Client: Here are the two sequences.

Target, universal stress protein UspA from Companilactobacillus: MIEVYKRILVAVDNSYDSKVAFDYAVYRASLDDCILDIASVVEDNDFNAYEILSKQYMSEKRLSIEQTIQSYKRIAEDDGVKEVNTFITEGDDEAGEIICKNLIPVIKPDLLVVGSKSEPGVRSLFGSQASYMVKHAPISVLVVRN

Starting minibinder, 88 residues: MEDRKILILFLVVNKKDSDEKKAKKELAVFLIIEDPSDFESNDEDDKEFEEELYNMSLEELVEFIKEELEEILDDDDEPVEVEKIKLN

In silico complex, binder last:
């Protein structure tokens, strides 16, 4: 049974799967007149210790992420979503854990939309991050795979 | 062909802070499977998997999704129930 949601959170990175999930979240938010929250997660474990200690490197990386998420926001607004918010969060865990533990309790969305593509060569409908969020998110999760 | 795209919807609803003995989870899945000839990835394992999904019957696909979800939710010991299926 599909419920009417009021606040949709979609997690984005630069993968094809997150772009497909984002497109669906925008479609749904525009159709149902929902608030759309777009989140990007900076995982500290993607950087070696040298990169983390470089203030300039981390500043440039965060600026790049900010520019990307603002382009997603513009796309959503151009497609008819009336209220679009953006969130950049950071943590030393994987993206799914950061979203479930740090972001959802603050934003309090009623739907999480995620892409689902597994790693290359893995024969599963769900990647490890999607699987984590399906298991651990305290709200409804919509997994989009294409 | 017109019947190459399958959309399946399961809802995941986590009950808020219930103190009952068992918390039930509901899952929502949108799965879109397109013609493998439109799939541009050159990884042969990925292409083979997409072909397998594409060739599954609706019943086979529902069972495959159920098995994957049950493996994800192993700690709960409870089967996933399908509430809504949409097929194109």
């Amino acid at each position: 049974m599909i419920e009417v949601y009021k606040r949709i959170l979609v997690a984005v990175d630069n993968s094809y799967d997150s772009k497909v999930a984002f497109d669906y979240a925008v479609y749904r938010a525009s159709l149902d007149d929902c608030i759309l929250d777009i989140a990007s997660v900076v995982e500290d474990n993607d950087f070696n210790a040298y990169e983390i200690l470089s203030k300039q490197y981390m500043s440039e990386k965060r600026l790049s992420i900010e520019q990307t998420i603002q382009s997603y926001k513009r796309i959503a607004e151009d497609d008819g979503v009336k209220e679009v918010n953006t969130f950049i969060t950071e943590g030393d865990d994987e993206a799914g854990e950061i979203i479930c533990k740090n972001l959802i309790p603050v934003i309090k969305p009623d739907l999480l939309v995620v892409g689902s593509k597994s790693e290359p060569g893995v024969r599963s409908l769900f990647g490890s991050q999607a699987s984590y969020m399906v298991k651990h998110a305290p709200i409804s999760v919509l997994v989009v795979r294409n | 062909m017109e019947d190459r795209k399958i959309l399946i919807l399961f809802l995941v609803v986590n009950k808020k802070d219930s103190d009952e003995k068992k918390a039930k989870k509901e899952l929502a899945v949108f799965l879109i499977i397109e013609d493998p000839s439109d799939f541009e990835s050159n990884d042969e394992d990925d292409k083979e998997f997409e072909e397998e999904l594409y060739n599954m019957s609706l019943e086979e696909l529902v069972e495959f999704i159920k098995e994957e979800l049950e493996e994800i939710l192993d700690d709960d010991d409870e089967p996933v129930e399908v509430e809504k299926i949409k097929l194109n």

Where do they meet?

Consultant: The binder's second strand pairs with the target's strand ending at Arg145. The binder's two helices meet a target loop bearing Arg123, Leu125 and Phe126, and a binder loop reaches the target's Lys135. All structures and outcomes here are predictions from models, untested in the laboratory.

Client: With the starting design as the reference, what does L31D do?

Consultant: It ranks about the same. Leu31, in the binder's second strand, rests against the target's Arg145. Aspartate could complement that charge but makes no lasting contact, and the binder's Asp75 loses its salt bridge to the target's Lys135.

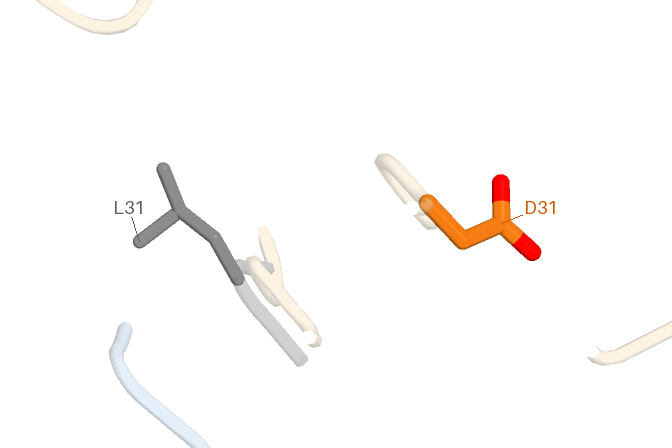
L31D, with the old binder overlaid on the new pose and no target residue near enough to draw; close-ups show old side chains gray, new ones orange and target residues blue. Dashes in these pictures mark polar contacts in a single prediction; the description keeps to bonds found in a majority of the models.

Client: And E83D?

Consultant: The ranking holds steady. In the binder's third strand, the shorter acid gives up a hydrogen bond to the backbone of the target's Met1. Elsewhere, the binder's Asp74 replaces Asp75 as partner to the target's Lys135.

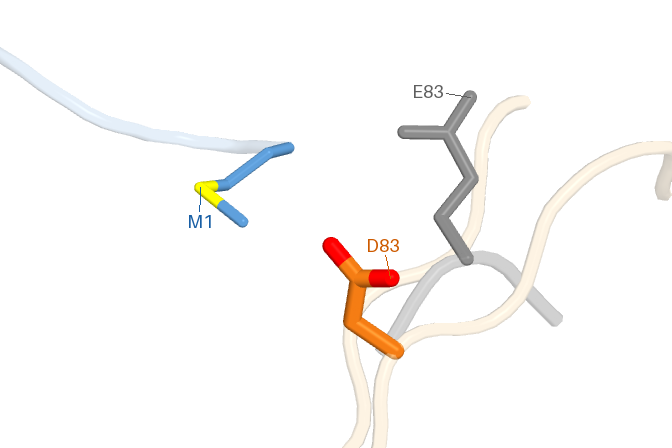
E83D with the target's Met1.

Client: What about D45E?

Consultant: There is no real change. In the binder's first helix, aspartate grazes the target's Arg123 and glutamate grazes Gly121 instead, so neither acid is much engaged.

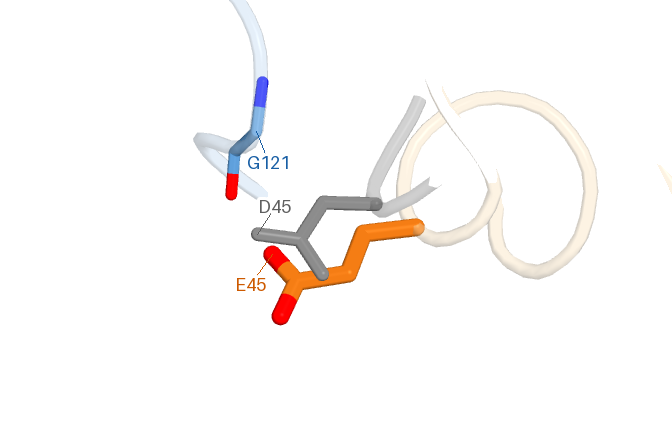
D45E with the target's Gly121.

Client: How does E50Q fare?

Consultant: It ranks level with the reference. Removing this charge from the binder's first helix costs a salt bridge to the target's Arg145, and contacts with the target's Lys135 also lapse. Those ion pairs appear dispensable here.

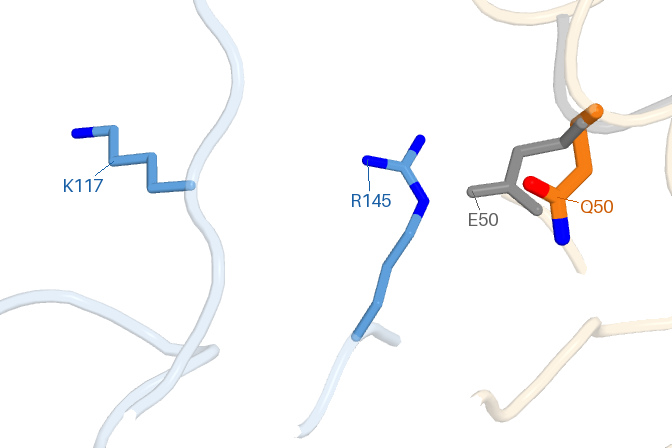
E50Q with the target's Lys117 and Arg145.

Client: What happens with E48T+F64I?

Consultant: The design stays about even. Threonine in the binder's first helix drops a faint contact with the target's Arg123. In the second helix, isoleucine lies against the target's Leu125 as phenylalanine does, so that contact needs no aromatic ring.

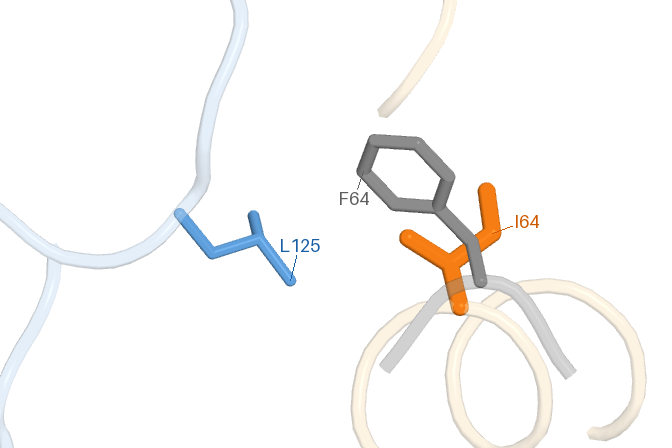
F64I with the target's Leu125.

Client: And K84E?

Consultant: It ranks much the same. Neither residue at this third-strand position of the binder holds a target contact, which may explain why reversing the charge is tolerated.

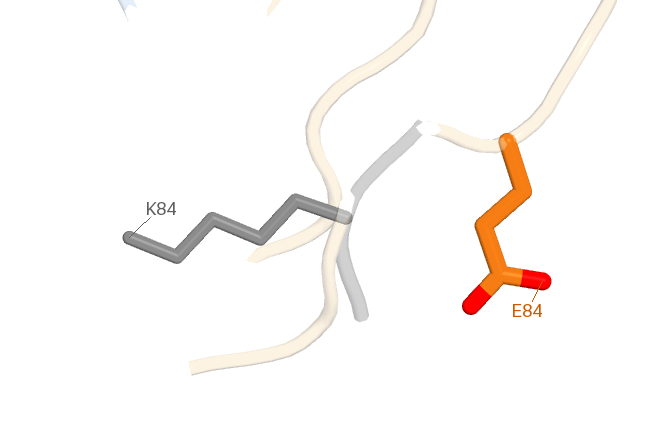
K84E, with the old binder overlaid on the new pose and no target residue near enough to draw.

Client: What comes of E52M+F64L+D75T?

Consultant: The ranking is essentially unchanged. The binder loses salt bridges from Glu52 in its first helix to the target's Arg123, and from Asp75 in its loop to Lys135. Leu64 still meets the target's Leu125, while the binder's Ile72 and Leu73 gain hydrophobic contact with the target's Val134, possibly compensating.

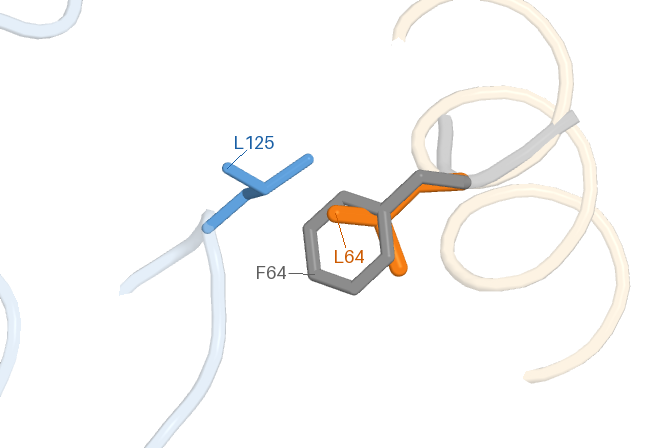
F64L with the target's Leu125.

Client: How about I32L+E50N?

Consultant: This design ties with the reference. Leu32, in the binder's second strand, loses isoleucine's backbone bond to the target's Arg145 and its contact with Asn146. However, the binder's Asn50 hydrogen-bonds to that arginine in place of the salt bridge, and its Phe49 now leans on it too.

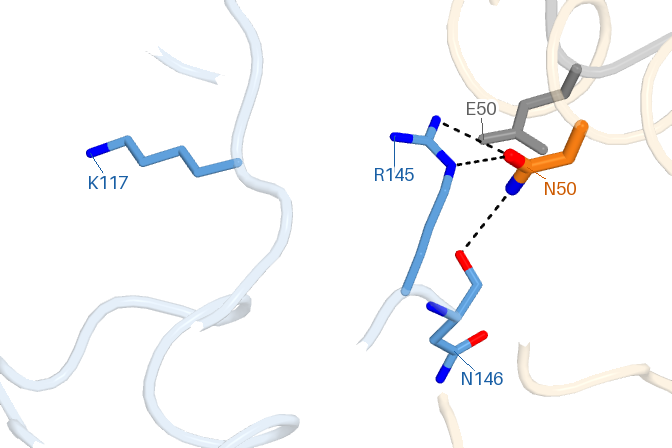
E50N with the target's Lys117, Arg145 and Asn146.

Client: What does L53I do?

Consultant: It leaves the rank about where it is. Both isomers offer the target's Leu125 a hydrophobic partner from the binder's first helix, and the different branching seems unimportant.

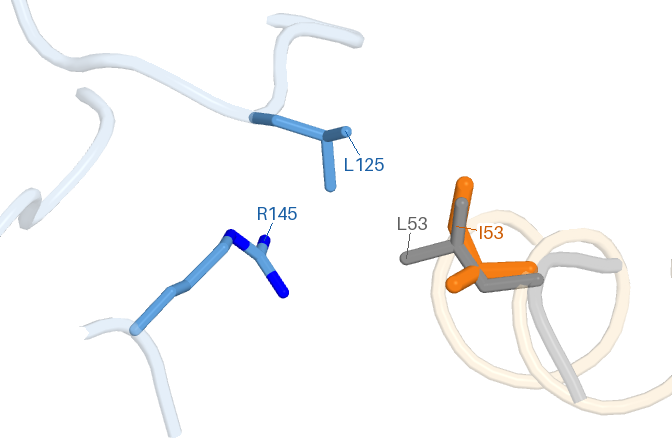
L53I with the target's Leu125 and Arg145.

Client: And F30P?

Consultant: It ranks about the same, so the starting design remains the reference. Phe30, in the binder's second strand, sits against the target's Tyr24 and Val144 and makes backbone bonds with Val143 and Arg145. Proline, which lacks a backbone amide hydrogen, keeps none of this. The contacts do not explain why the rank holds.

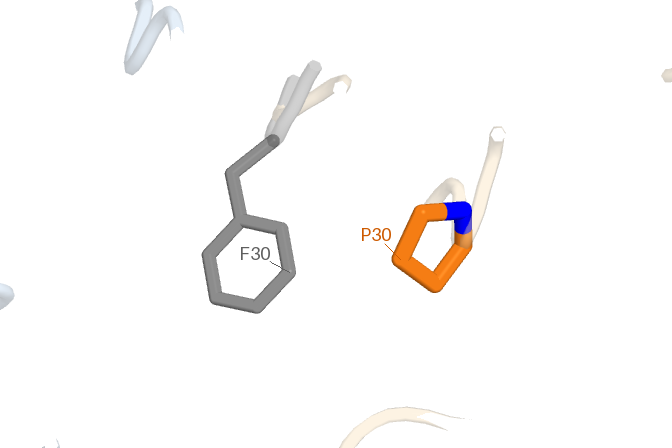
F30P, with the old binder overlaid on the new pose and no target residue near enough to draw.

Client: What about F30L+E34D?

Consultant: It ranks higher and becomes the reference. The binder's Leu30 preserves the backbone bonds and covers the target's Tyr24 and Val144 with less bulk. Its loop residue 34 only brushes the target's Asn146 either way, and its Glu26 gains contact with the target's Ile2. Leucine may fit better, but this pair alone cannot assign the credit.

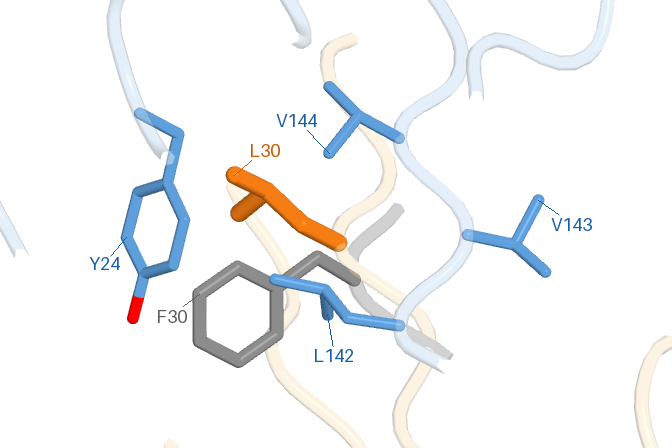
F30L with the target's Tyr24, Leu142, Val143 and Val144.

Client: How does F64K compare?

Consultant: This design ranks higher and is the new reference. Lysine in the binder's second helix still meets the target's Leu125, although the binder's Glu26 and Glu68 lose contacts with the target's Ile2 and Ser124, respectively. Lysine may suit a partly exposed position, offering carbon to the leucine and charge to water. That would fit the absence of a gain in the designs with isoleucine or leucine here.

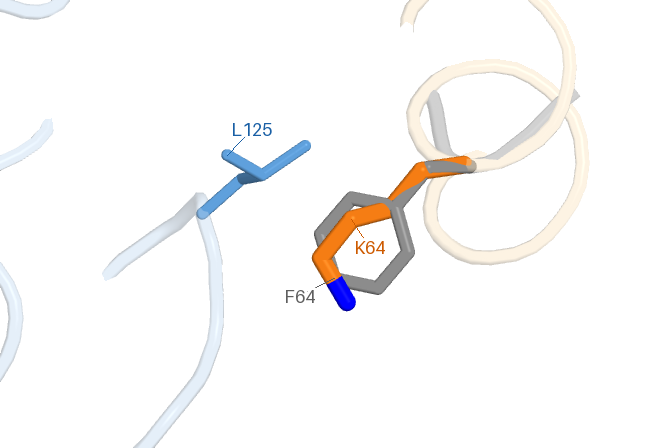
F64K with the target's Leu125.

Client: And K47E+K86E?

Consultant: The pair ranks lower and is dropped. These binder positions, in the first helix and third strand, have no stable target contact before or after. Extra negative charge on an already acidic binder might be unfavorable, but the contacts offer no explanation.

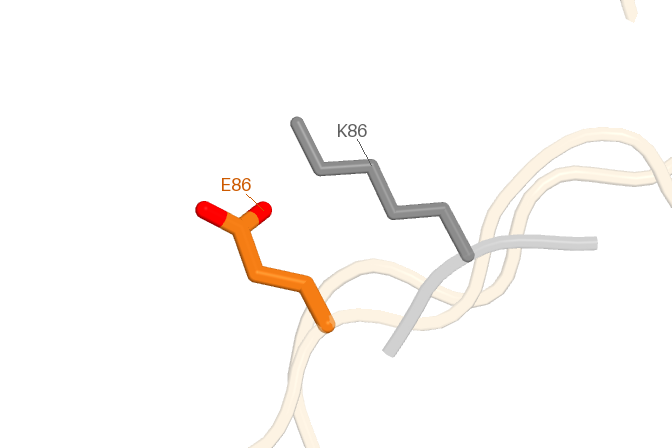
K86E, with the old binder overlaid on the new pose and no target residue near enough to draw.

Client: What happens with D45H+L53V+K64P?

Consultant: It ranks far lower and is discarded. The binder's Val53 no longer reaches the target's Leu125, Pro64 scarcely does, and His45 loses a light touch on Arg123. The binder shifts, and its Asp46 and Phe49 let go of the target's Gly121, Arg123 and Ser124. Proline may disrupt the second helix and valine may be too short, though their effects cannot be separated.

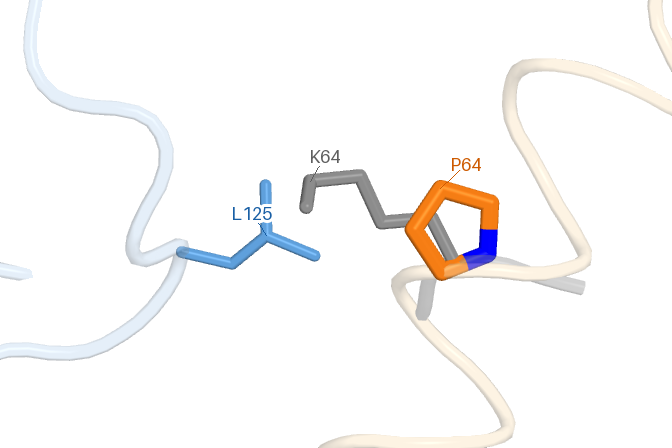
K64P with the target's Leu125.

Client: What does L9T do?

Consultant: It ranks higher, making it the reference. Neither leucine nor threonine at this position in the binder's first strand has a persistent target contact. Threonine's beta branching favors strands, so the benefit may lie within the binder's own fold.

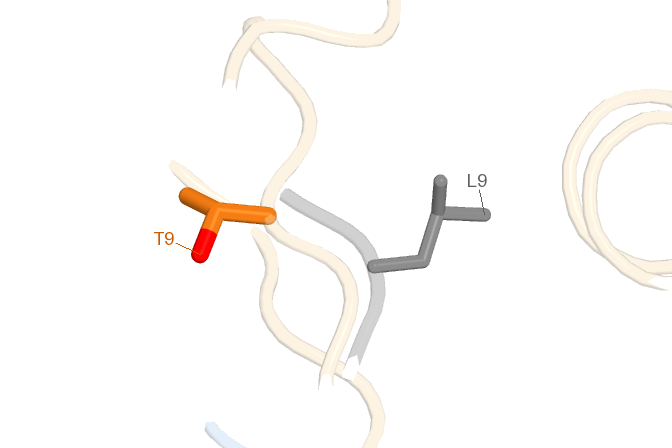
L9T, with no target residue near enough to draw.

Client: And L27V?

Consultant: The design ranks lower, so leucine stays. In the reference, Leu27 in the binder's second strand spans the target's Val134 and Val141. Valine reaches only Val134, suggesting that this hydrophobic patch wants the longer side chain.

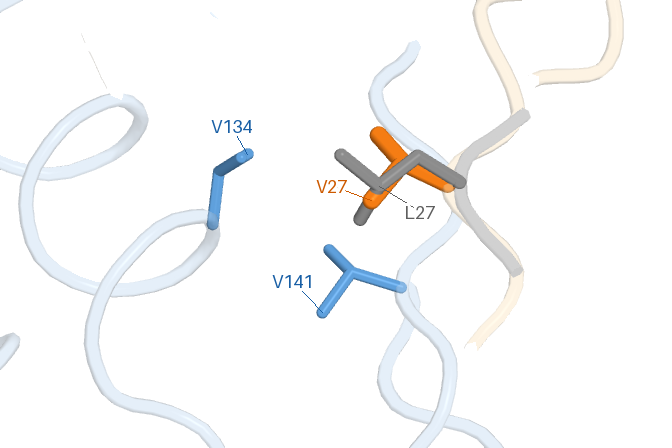
L27V with the target's Val134 and Val141.

Client: How does I32L+D45E+I65V fare?

Consultant: It ranks higher, and all three mutations enter the reference. This time the binder's Leu32 keeps the backbone bond to the target's Arg145, though it loses contact with Asn146. Glu45 gives up a backbone hydrogen bond to the target's Arg123, and Val65 in the second helix maintains contact with the target's Leu125. The binder's Thr9 and Glu26 now nestle against the target's Met1, with Thr9 also hydrogen-bonding to its backbone. That may account for the gain, but no single mutation can be credited.

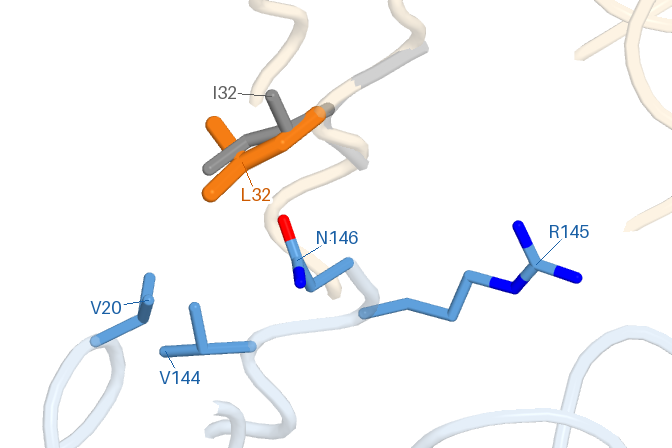
I32L with the target's Val20, Val144, Arg145 and Asn146.

Client: What about L30F?

Consultant: It ranks lower, and leucine is retained. Phenylalanine makes the same local contacts, yet the binder's Thr9 and Glu26 lose hold of the target's Met1. Perhaps the larger ring alters how the binder sits. Because it changes alone here, this supports leucine as a contributor to the earlier gain from F30L+E34D.

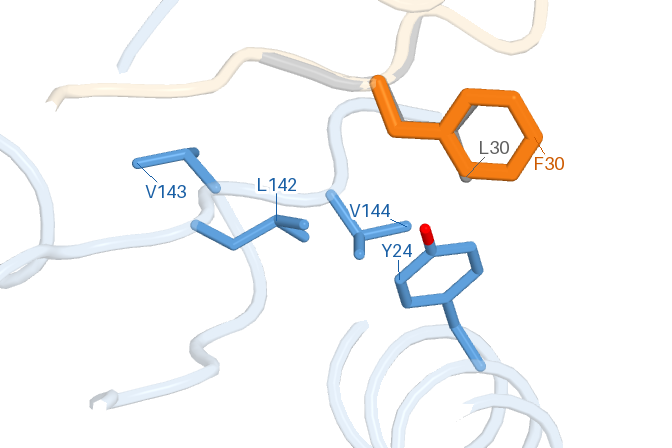
L30F with the target's Tyr24, Leu142, Val143 and Val144.

Client: And L7V?

Consultant: This one ranks lower and is set aside. Leu7, in the binder's first strand, lightly touches the target's Met1, Tyr24 and Leu142, while valine falls short of them. The binder's Glu26 also leaves the target's Met1 and lies near the target's Glu3, a like charge. Lost packing and repulsion could both contribute.

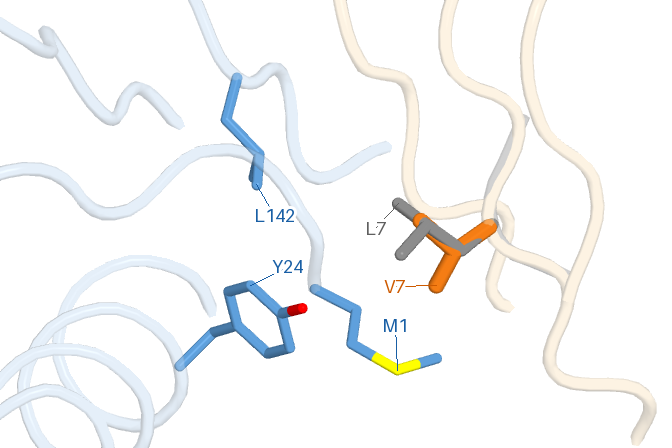
L7V with the target's Met1, Tyr24 and Leu142.

Client: Which design is best overall?

Consultant: The one carrying L9T+F30L+I32L+E34D+D45E+F64K+I65V. It ranks far higher than the starting design, and its interface is predicted with confidence.

Its sequence is: MEDRKILITFLVVNKKDSDEKKAKKELAVLLLIDDPSDFESNDEEDKEFEEELYNMSLEELVEKVKEELEEILDDDDEPVEVEKIKLN

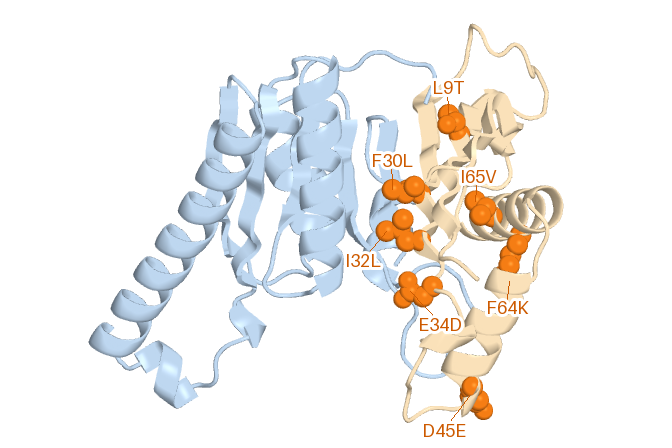
The final complex, with the target pale blue, the binder pale orange and side chains that differ from the start as orange spheres.

Client: So what does this target want from a binder?

Consultant: The predictions favor a strand, binder residues 26 to 32, whose backbone pairs with the target's Val141, Val143 and Arg145. It should carry leucine at 27 to span the target's Val134 and Val141, and leucine rather than phenylalanine at 30 against Tyr24 and Val144. The binder's Thr9, Glu26 and Glu83 hold the target's amino terminus, with leucine preferred to valine nearby at 7.

They also favor hydrophobic cover for the target's loop. The binder's Leu53 and Val65 meet Leu125, while its Val29, Leu69 and Ile72 meet Phe126. At binder position 64, lysine is preferred to phenylalanine. Individual salt bridges to the target's Arg123, Lys135 and Arg145 appear less important.

The models argue against shortening the binder's Leu7 or Leu27, turning both Lys47 and Lys86 acidic, or combining a second-helix proline with changes that strip contacts from the first helix.